Designing a minibinder for a sulfur carrier protein

A lone arginine stands out in the binding site of this sulfur carrier protein from Actinomycetota, bringing a positive charge to a surface of exposed strands and short loops. Every structure and binding outcome described here is computed, not measured in an experiment.

Target sequence: MLEVVLNGEVVTIEAPTSISKLVDELKAPTNGVAVAVNREIVPRSKWDTFFLSDQDAIEVVTIFQGG

Starting binder, 94 residues: SPVIKGKVTIRITNENGDTATLSNKDENGEISEDDLEDAIYDIFTGETLTVEIEKEDGTTITLEFQFFNPSGKPTRTRDRAFLIMSIVLAAIAQ

Here is the predicted structure of the unmutated complex.
Amino acid sequence: MLEVVLNGEVVTIEAPTSISKLVDELKAPTNGVAVAVNREIVPRSKWDTFFLSDQDAIEVVTIFQGG
Amino acid sequence: SPVIKGKVTIRITNENGDTATLSNKDENGEISEDDLEDAIYDIFTGETLTVEIEKEDGTTITLEFQFFNPSGKPTRTRDRAFLIMSIVLAAIAQ
């Protein structure tokens, strides 16, 4: 089990957990979502292979772009 | 701190209607990245934020941010303000 800070809240997650697995468990949409780990945006192309570590600070945000 | 390249006007609005506007279109006008992060942090409630970007060529971009809050309680942090700023900077550069 890992302890991480997800959007400002301490949560416990399974080890291993990739960003893809985390986003899926949050039921976040796959389009219009950005993820940062420890203040670094992780591109969607790396989500399947980026594994979270204990004490990671993770921000998940939905972005709608108008125009 | 680095300054934003290119002439823009940035309007930041939260769900309560509180608004901050930053512009470097005036002669000698500059917006530092710290200025943008601070304005975002000051306006952002932890839940939603709308950022409107008007470029010098008349192009406009609207970004609406919505954070997932697992406890249902909005949290405003410098990390979230930094993330929003980073995405805004990327939008300006495109």

The binder's fourth strand pairs with target residues Thr62 to Gly66, while the following loop and second helix cover the neighbouring surface. Each variant makes replacements in the binder and is compared with the template, the best design so far.

Problem: One variant changes glutamine 66 to glutamate and phenylalanine 68 to isoleucine. Gln66 pairs with the target's Thr62 backbone, while Phe68 touches its Leu26 and hydrogen-bonds to its Asn7. Would this be preferred over the template?

Solution: No, predicted binding is about equal, and the template stays. Ile68 touches target Ala28 instead of Leu26. Both hydrogen bonds use the binder's backbone and survive, which may explain the tolerance.

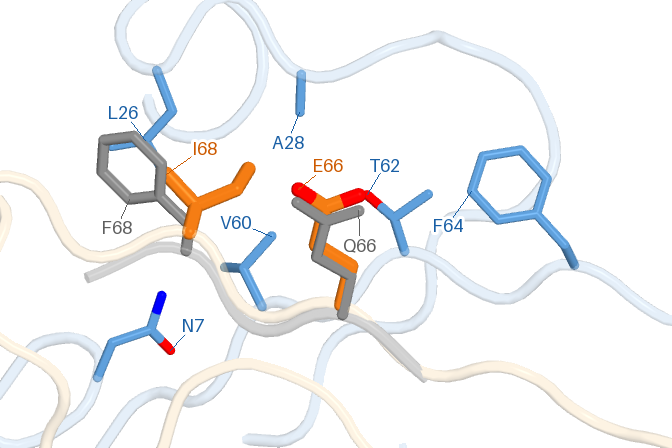
Glutamine 66 to glutamate and phenylalanine 68 to isoleucine near target Asn7, Leu26, Ala28 and Thr62, with old side chains gray, new ones orange and target residues blue. Dashes in these pictures mark polar contacts in a single prediction; a bond that most other predictions lack is treated as absent in the text.

Problem: Glu64 pairs with the backbone of target Phe64. How would glutamate 64 to serine change the interaction?

Solution: It likely wouldn't, and is not kept. Serine preserves the pairing and rests against the target's Phe64, suggesting the backbone matters most here.

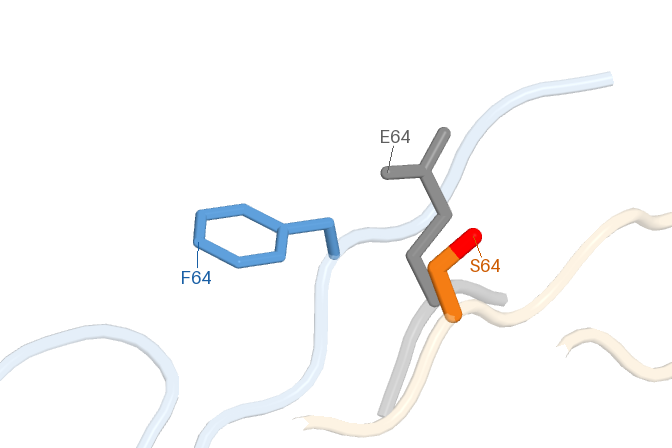
Glutamate 64 to serine beside target Phe64.

Problem: Ile61 lies against target Gln65, and Pro70 only grazes target Leu6, Asn7 and Glu9. Should I worry about changing isoleucine 61 to threonine and proline 70 to isoleucine together?

Solution: No, predicted binding improves, and this becomes the template. Thr61 still touches Gln65, while Ile70 settles against Leu6, plausibly burying more nonpolar surface. This variant alone cannot divide the credit.

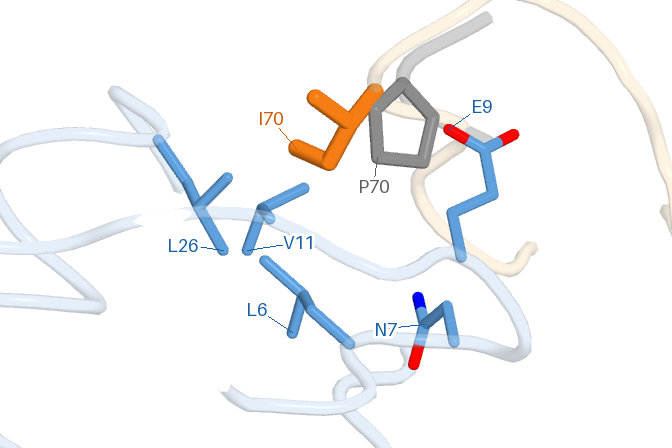
Proline 70 to isoleucine near target Leu6, Asn7, Glu9 and Val11.

Problem: Glu37, in the first helix, brushes target Arg39. Briefly: glutamate 37 to alanine and binding?

Solution: It impairs predicted binding and is dropped. Alanine makes no steady target contact. Even a loosely placed negative charge may help near the arginine.

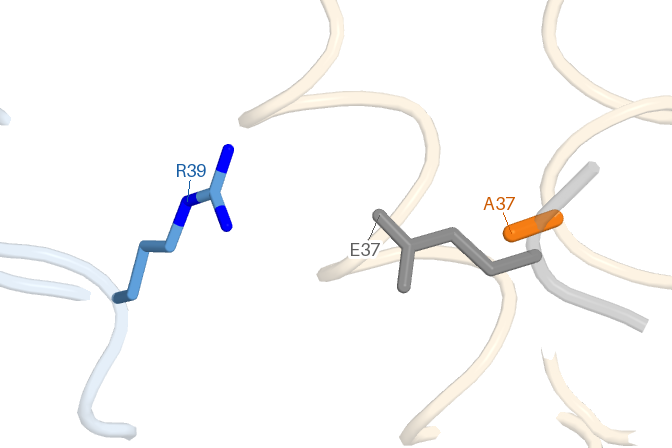
Glutamate 37 to alanine near target Arg39.

Problem: Arg80, in the second helix, forms a salt bridge with target Glu59 and a hydrogen bond to the target's Asn7 backbone. Would arginine 80 to glutamine be preferred?

Solution: Yes, it is predicted to bind better and becomes the template. Glutamine hydrogen-bonds to Glu59 and leaves Asn7. The contacts don't explain the gain, though arginine's bulky tip may fit poorly.

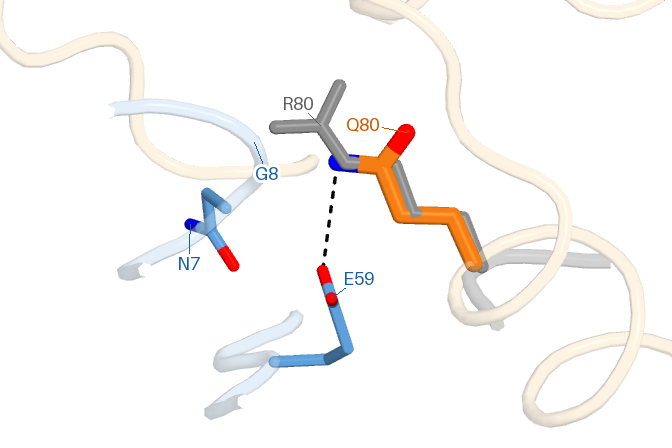
Arginine 80 to glutamine near target Asn7, Gly8 and Glu59.

Problem: Gln80 now leans on target Glu59. How would glutamine 80 to lysine change the interaction?

Solution: It would strengthen predicted binding greatly, giving a new template. Lysine restores the hydrogen bond to the target's Asn7 backbone, and binder Phe67 and Leu83 pack against Glu59. Arginine offered the same charge and bond, so lysine's slimmer shape may be the advantage.

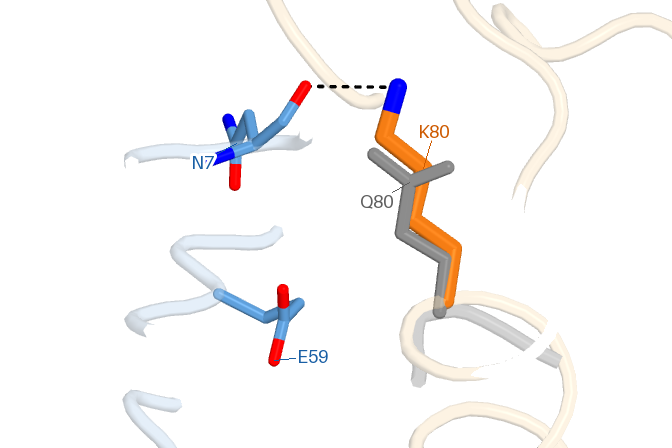
Glutamine 80 to lysine near target Asn7 and Glu59.

Problem: Leu83 covers target Ala36, Ile41, Glu59 and Val61. Should I worry about leucine 83 to valine?

Solution: No, it seems to leave predicted binding alone, and the template stays. Valine loses Ile41 and Val61, but binder Ile87 now reaches Ile41, perhaps compensating.

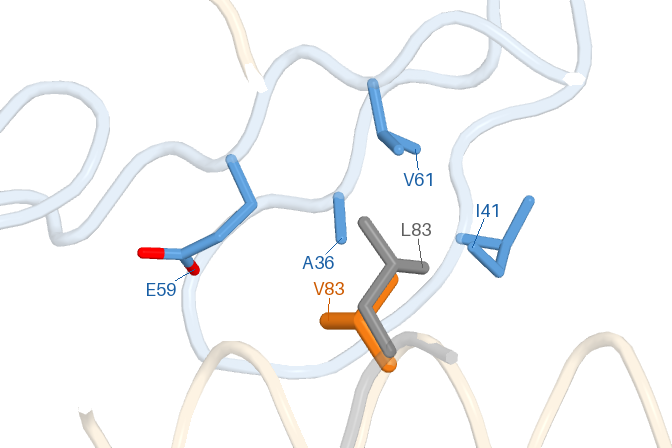
Leucine 83 to valine among target Ala36, Ile41, Glu59 and Val61.

Problem: Lys80 hydrogen-bonds to the backbone of target Asn7. Briefly: lysine 80 to glutamate and binding?

Solution: Predicted binding suffers, so lysine stays. Glutamate still touches Asn7 but cannot donate that hydrogen bond, and its charge probably sits badly near target Glu59.

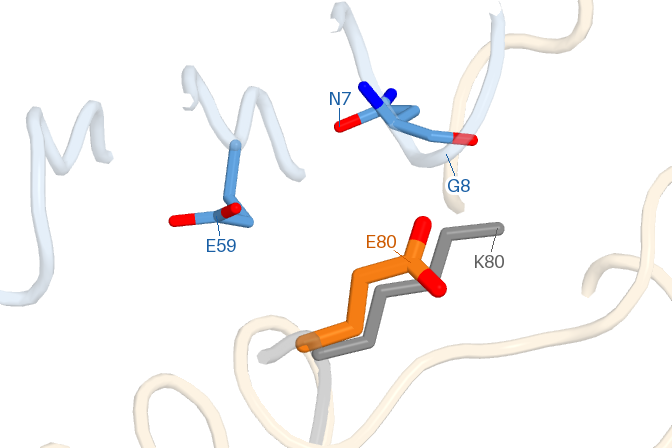
Lysine 80 to glutamate near target Asn7, Gly8 and Glu59.

Problem: Phe67, just past the strand, lies across target Glu59, Val60 and Val61. Would phenylalanine 67 to aspartate be preferred?

Solution: No, the template is predicted to bind far better. Aspartate leaves that surface to hydrogen-bond with target Asn7, and binder Leu63 and Ile70 also lose some packing. A small charged group is presumably a poor substitute for a ring covering valines.

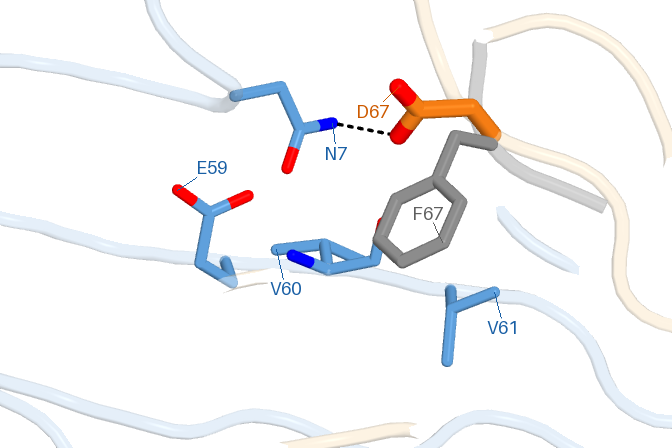
Phenylalanine 67 to aspartate near target Asn7, Glu59, Val60 and Val61.

Problem: In this template, Phe68 touches target Val60 and its backbone bonds to target Asn7. How would phenylalanine 68 to leucine change the interaction?

Solution: No real change is predicted, and phenylalanine stays. Leucine keeps the bond and touches target Leu26 instead. As with isoleucine earlier, another nonpolar side chain seems to serve.

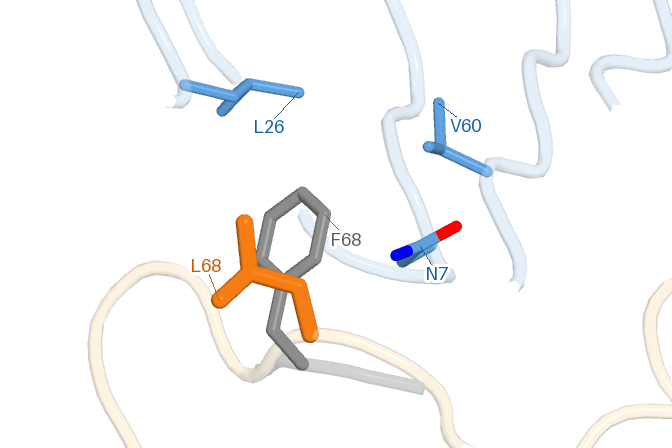
Phenylalanine 68 to leucine near target Asn7, Leu26 and Val60.

Problem: Ile70 sits against target Leu6 and Val11, with a backbone hydrogen bond to target Glu9. Should I worry about isoleucine 70 to glutamate?

Solution: Yes, predicted binding worsens sharply, and the variant is dropped. Glutamate only skims target Leu6, Glu9 and Leu26. It likely sacrifices nonpolar packing while bringing like charges together.

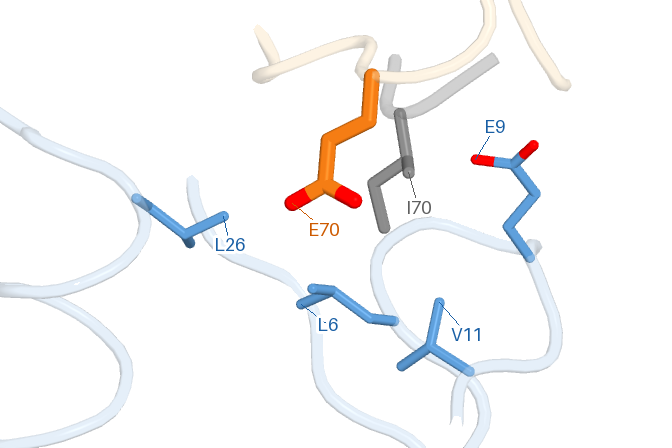
Isoleucine 70 to glutamate near target Leu6, Glu9, Val11 and Leu26.

Problem: Thr61 rests against target Gln65. Briefly: threonine 61 to isoleucine and binding?

Solution: It impairs predicted binding, so threonine stays. Isoleucine touches the same glutamine, leaving the cause unclear, though a smaller, polar side chain may suit that neighbour. This reversal suggests threonine contributed to the earlier paired gain.

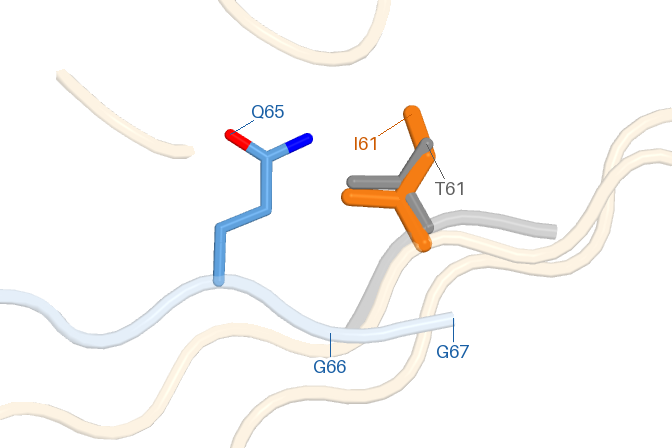
Threonine 61 to isoleucine near target Gln65, Gly66 and Gly67.

Problem: Phe82 packs against target Arg39. Would phenylalanine 82 to glutamate be preferred?

Solution: No, the template has the better predicted binding. Glutamate touches the arginine but forms no salt bridge, despite their opposite charges. The broad aromatic ring probably makes a better partner here.

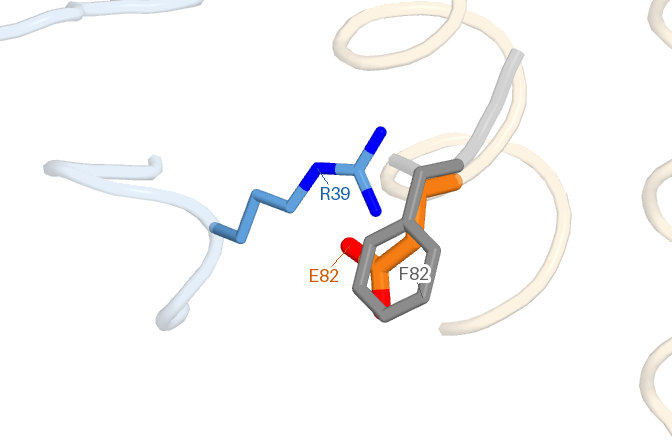
Phenylalanine 82 to glutamate beside target Arg39.

Problem: Ser71 hydrogen-bonds to target Glu9 through backbone and side chain, and Asp79 forms a salt bridge with target Arg39, close to target Glu59. How would serine 71 to arginine with aspartate 79 to tyrosine change the interaction?

Solution: It would weaken predicted binding greatly, and neither is kept. Arg71 trades serine's hydrogen bonds for a salt bridge with Glu9, while Tyr79 merely packs against Arg39. Either loss, or both, could be responsible.

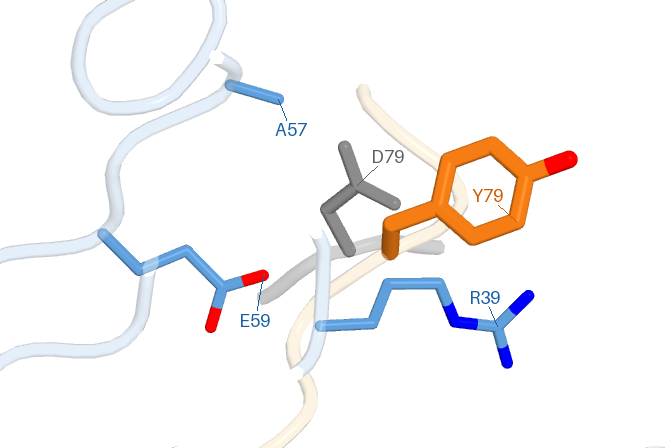
Aspartate 79 to tyrosine near target Arg39, Ala57 and Glu59.

Problem: Thr62 pairs with the backbone of target Gly66. Should I worry about threonine 62 to proline?

Solution: Yes, binding is predicted to worsen, so threonine stays. Proline keeps a backbone bond and packs against Gly66, so lost contacts are not the explanation. Its rigid ring may strain the strand.

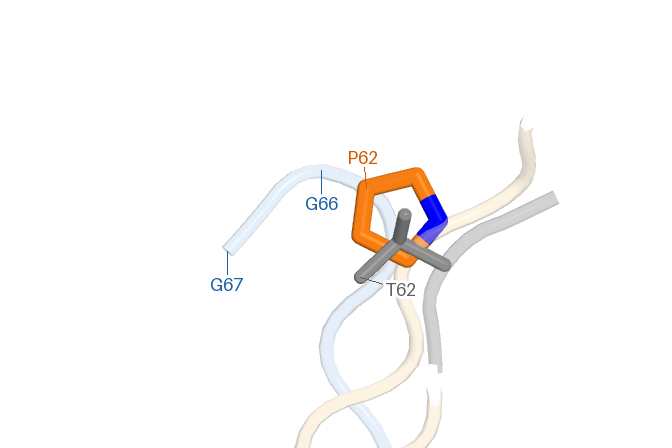
Threonine 62 to proline near target Gly66 and Gly67.

Problem: Gln66 pairs with the backbone of target Thr62. Briefly: glutamine 66 to proline and binding?

Solution: Predicted binding falls, and the template stays. Proline keeps a bond to Thr62 and touches target Phe64, but lacks the amide hydrogen for full strand pairing. The disturbance seems to spread, as binder Phe67, Ile70 and Lys80 all lose contacts.

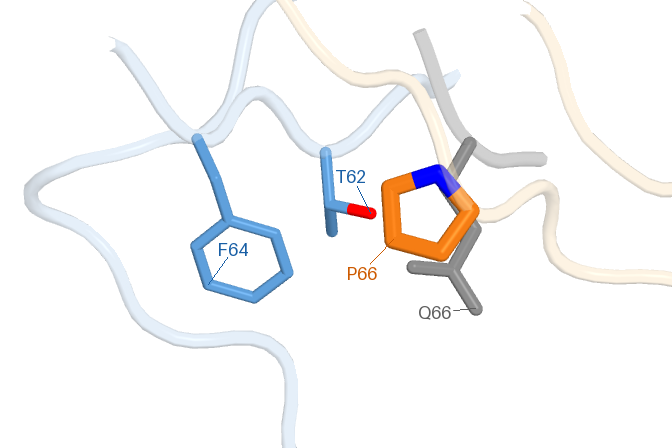
Glutamine 66 to proline near target Thr62 and Phe64.

The best design overall carries isoleucine 61 to threonine, proline 70 to isoleucine and arginine 80 to lysine. It is predicted to bind far better than the start, with a confidently modelled interface.

Final binder: SPVIKGKVTIRITNENGDTATLSNKDENGEISEDDLEDAIYDIFTGETLTVEIEKEDGTTTTLEFQFFNISGKPTRTRDKAFLIMSIVLAAIAQ

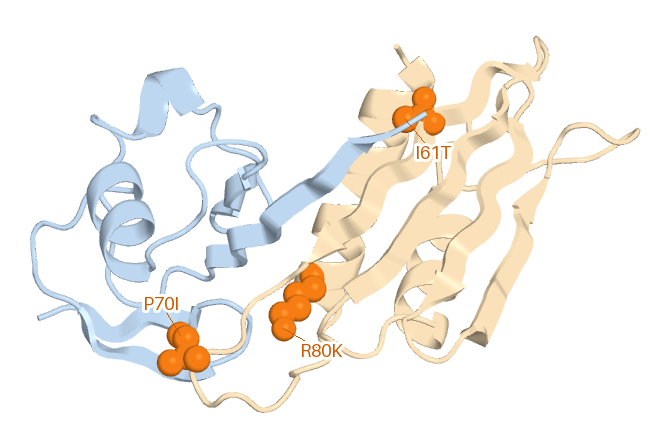
The final complex, with the target pale blue, the binder pale orange and side chains that differ from the start as orange spheres.

For this target, the predictions favor a binder strand that pairs through positions 62, 64 and 66, with threonine at 61 beside target Gln65. They favor nonpolar cover from Phe67 over target Val60 and Val61, and from Ile70 over target Leu6 and Val11. Binder Leu63, Phe65 and Ile87 pack around target Ile63, though they are never varied. Positions 68 and 83 tolerate the other nonpolar side chains tried.

Lysine is the favored residue at binder position 80, reaching the target's Asn7 backbone. Around target Arg39, the predictions favor the binder's aromatic Phe82 and acidic Glu37. Binder Asp79 and Ser71 also look worth keeping, though they are only tested together. The replacements to avoid are prolines at 62 or 66 and acidic side chains at 67, 70, 80 or 82.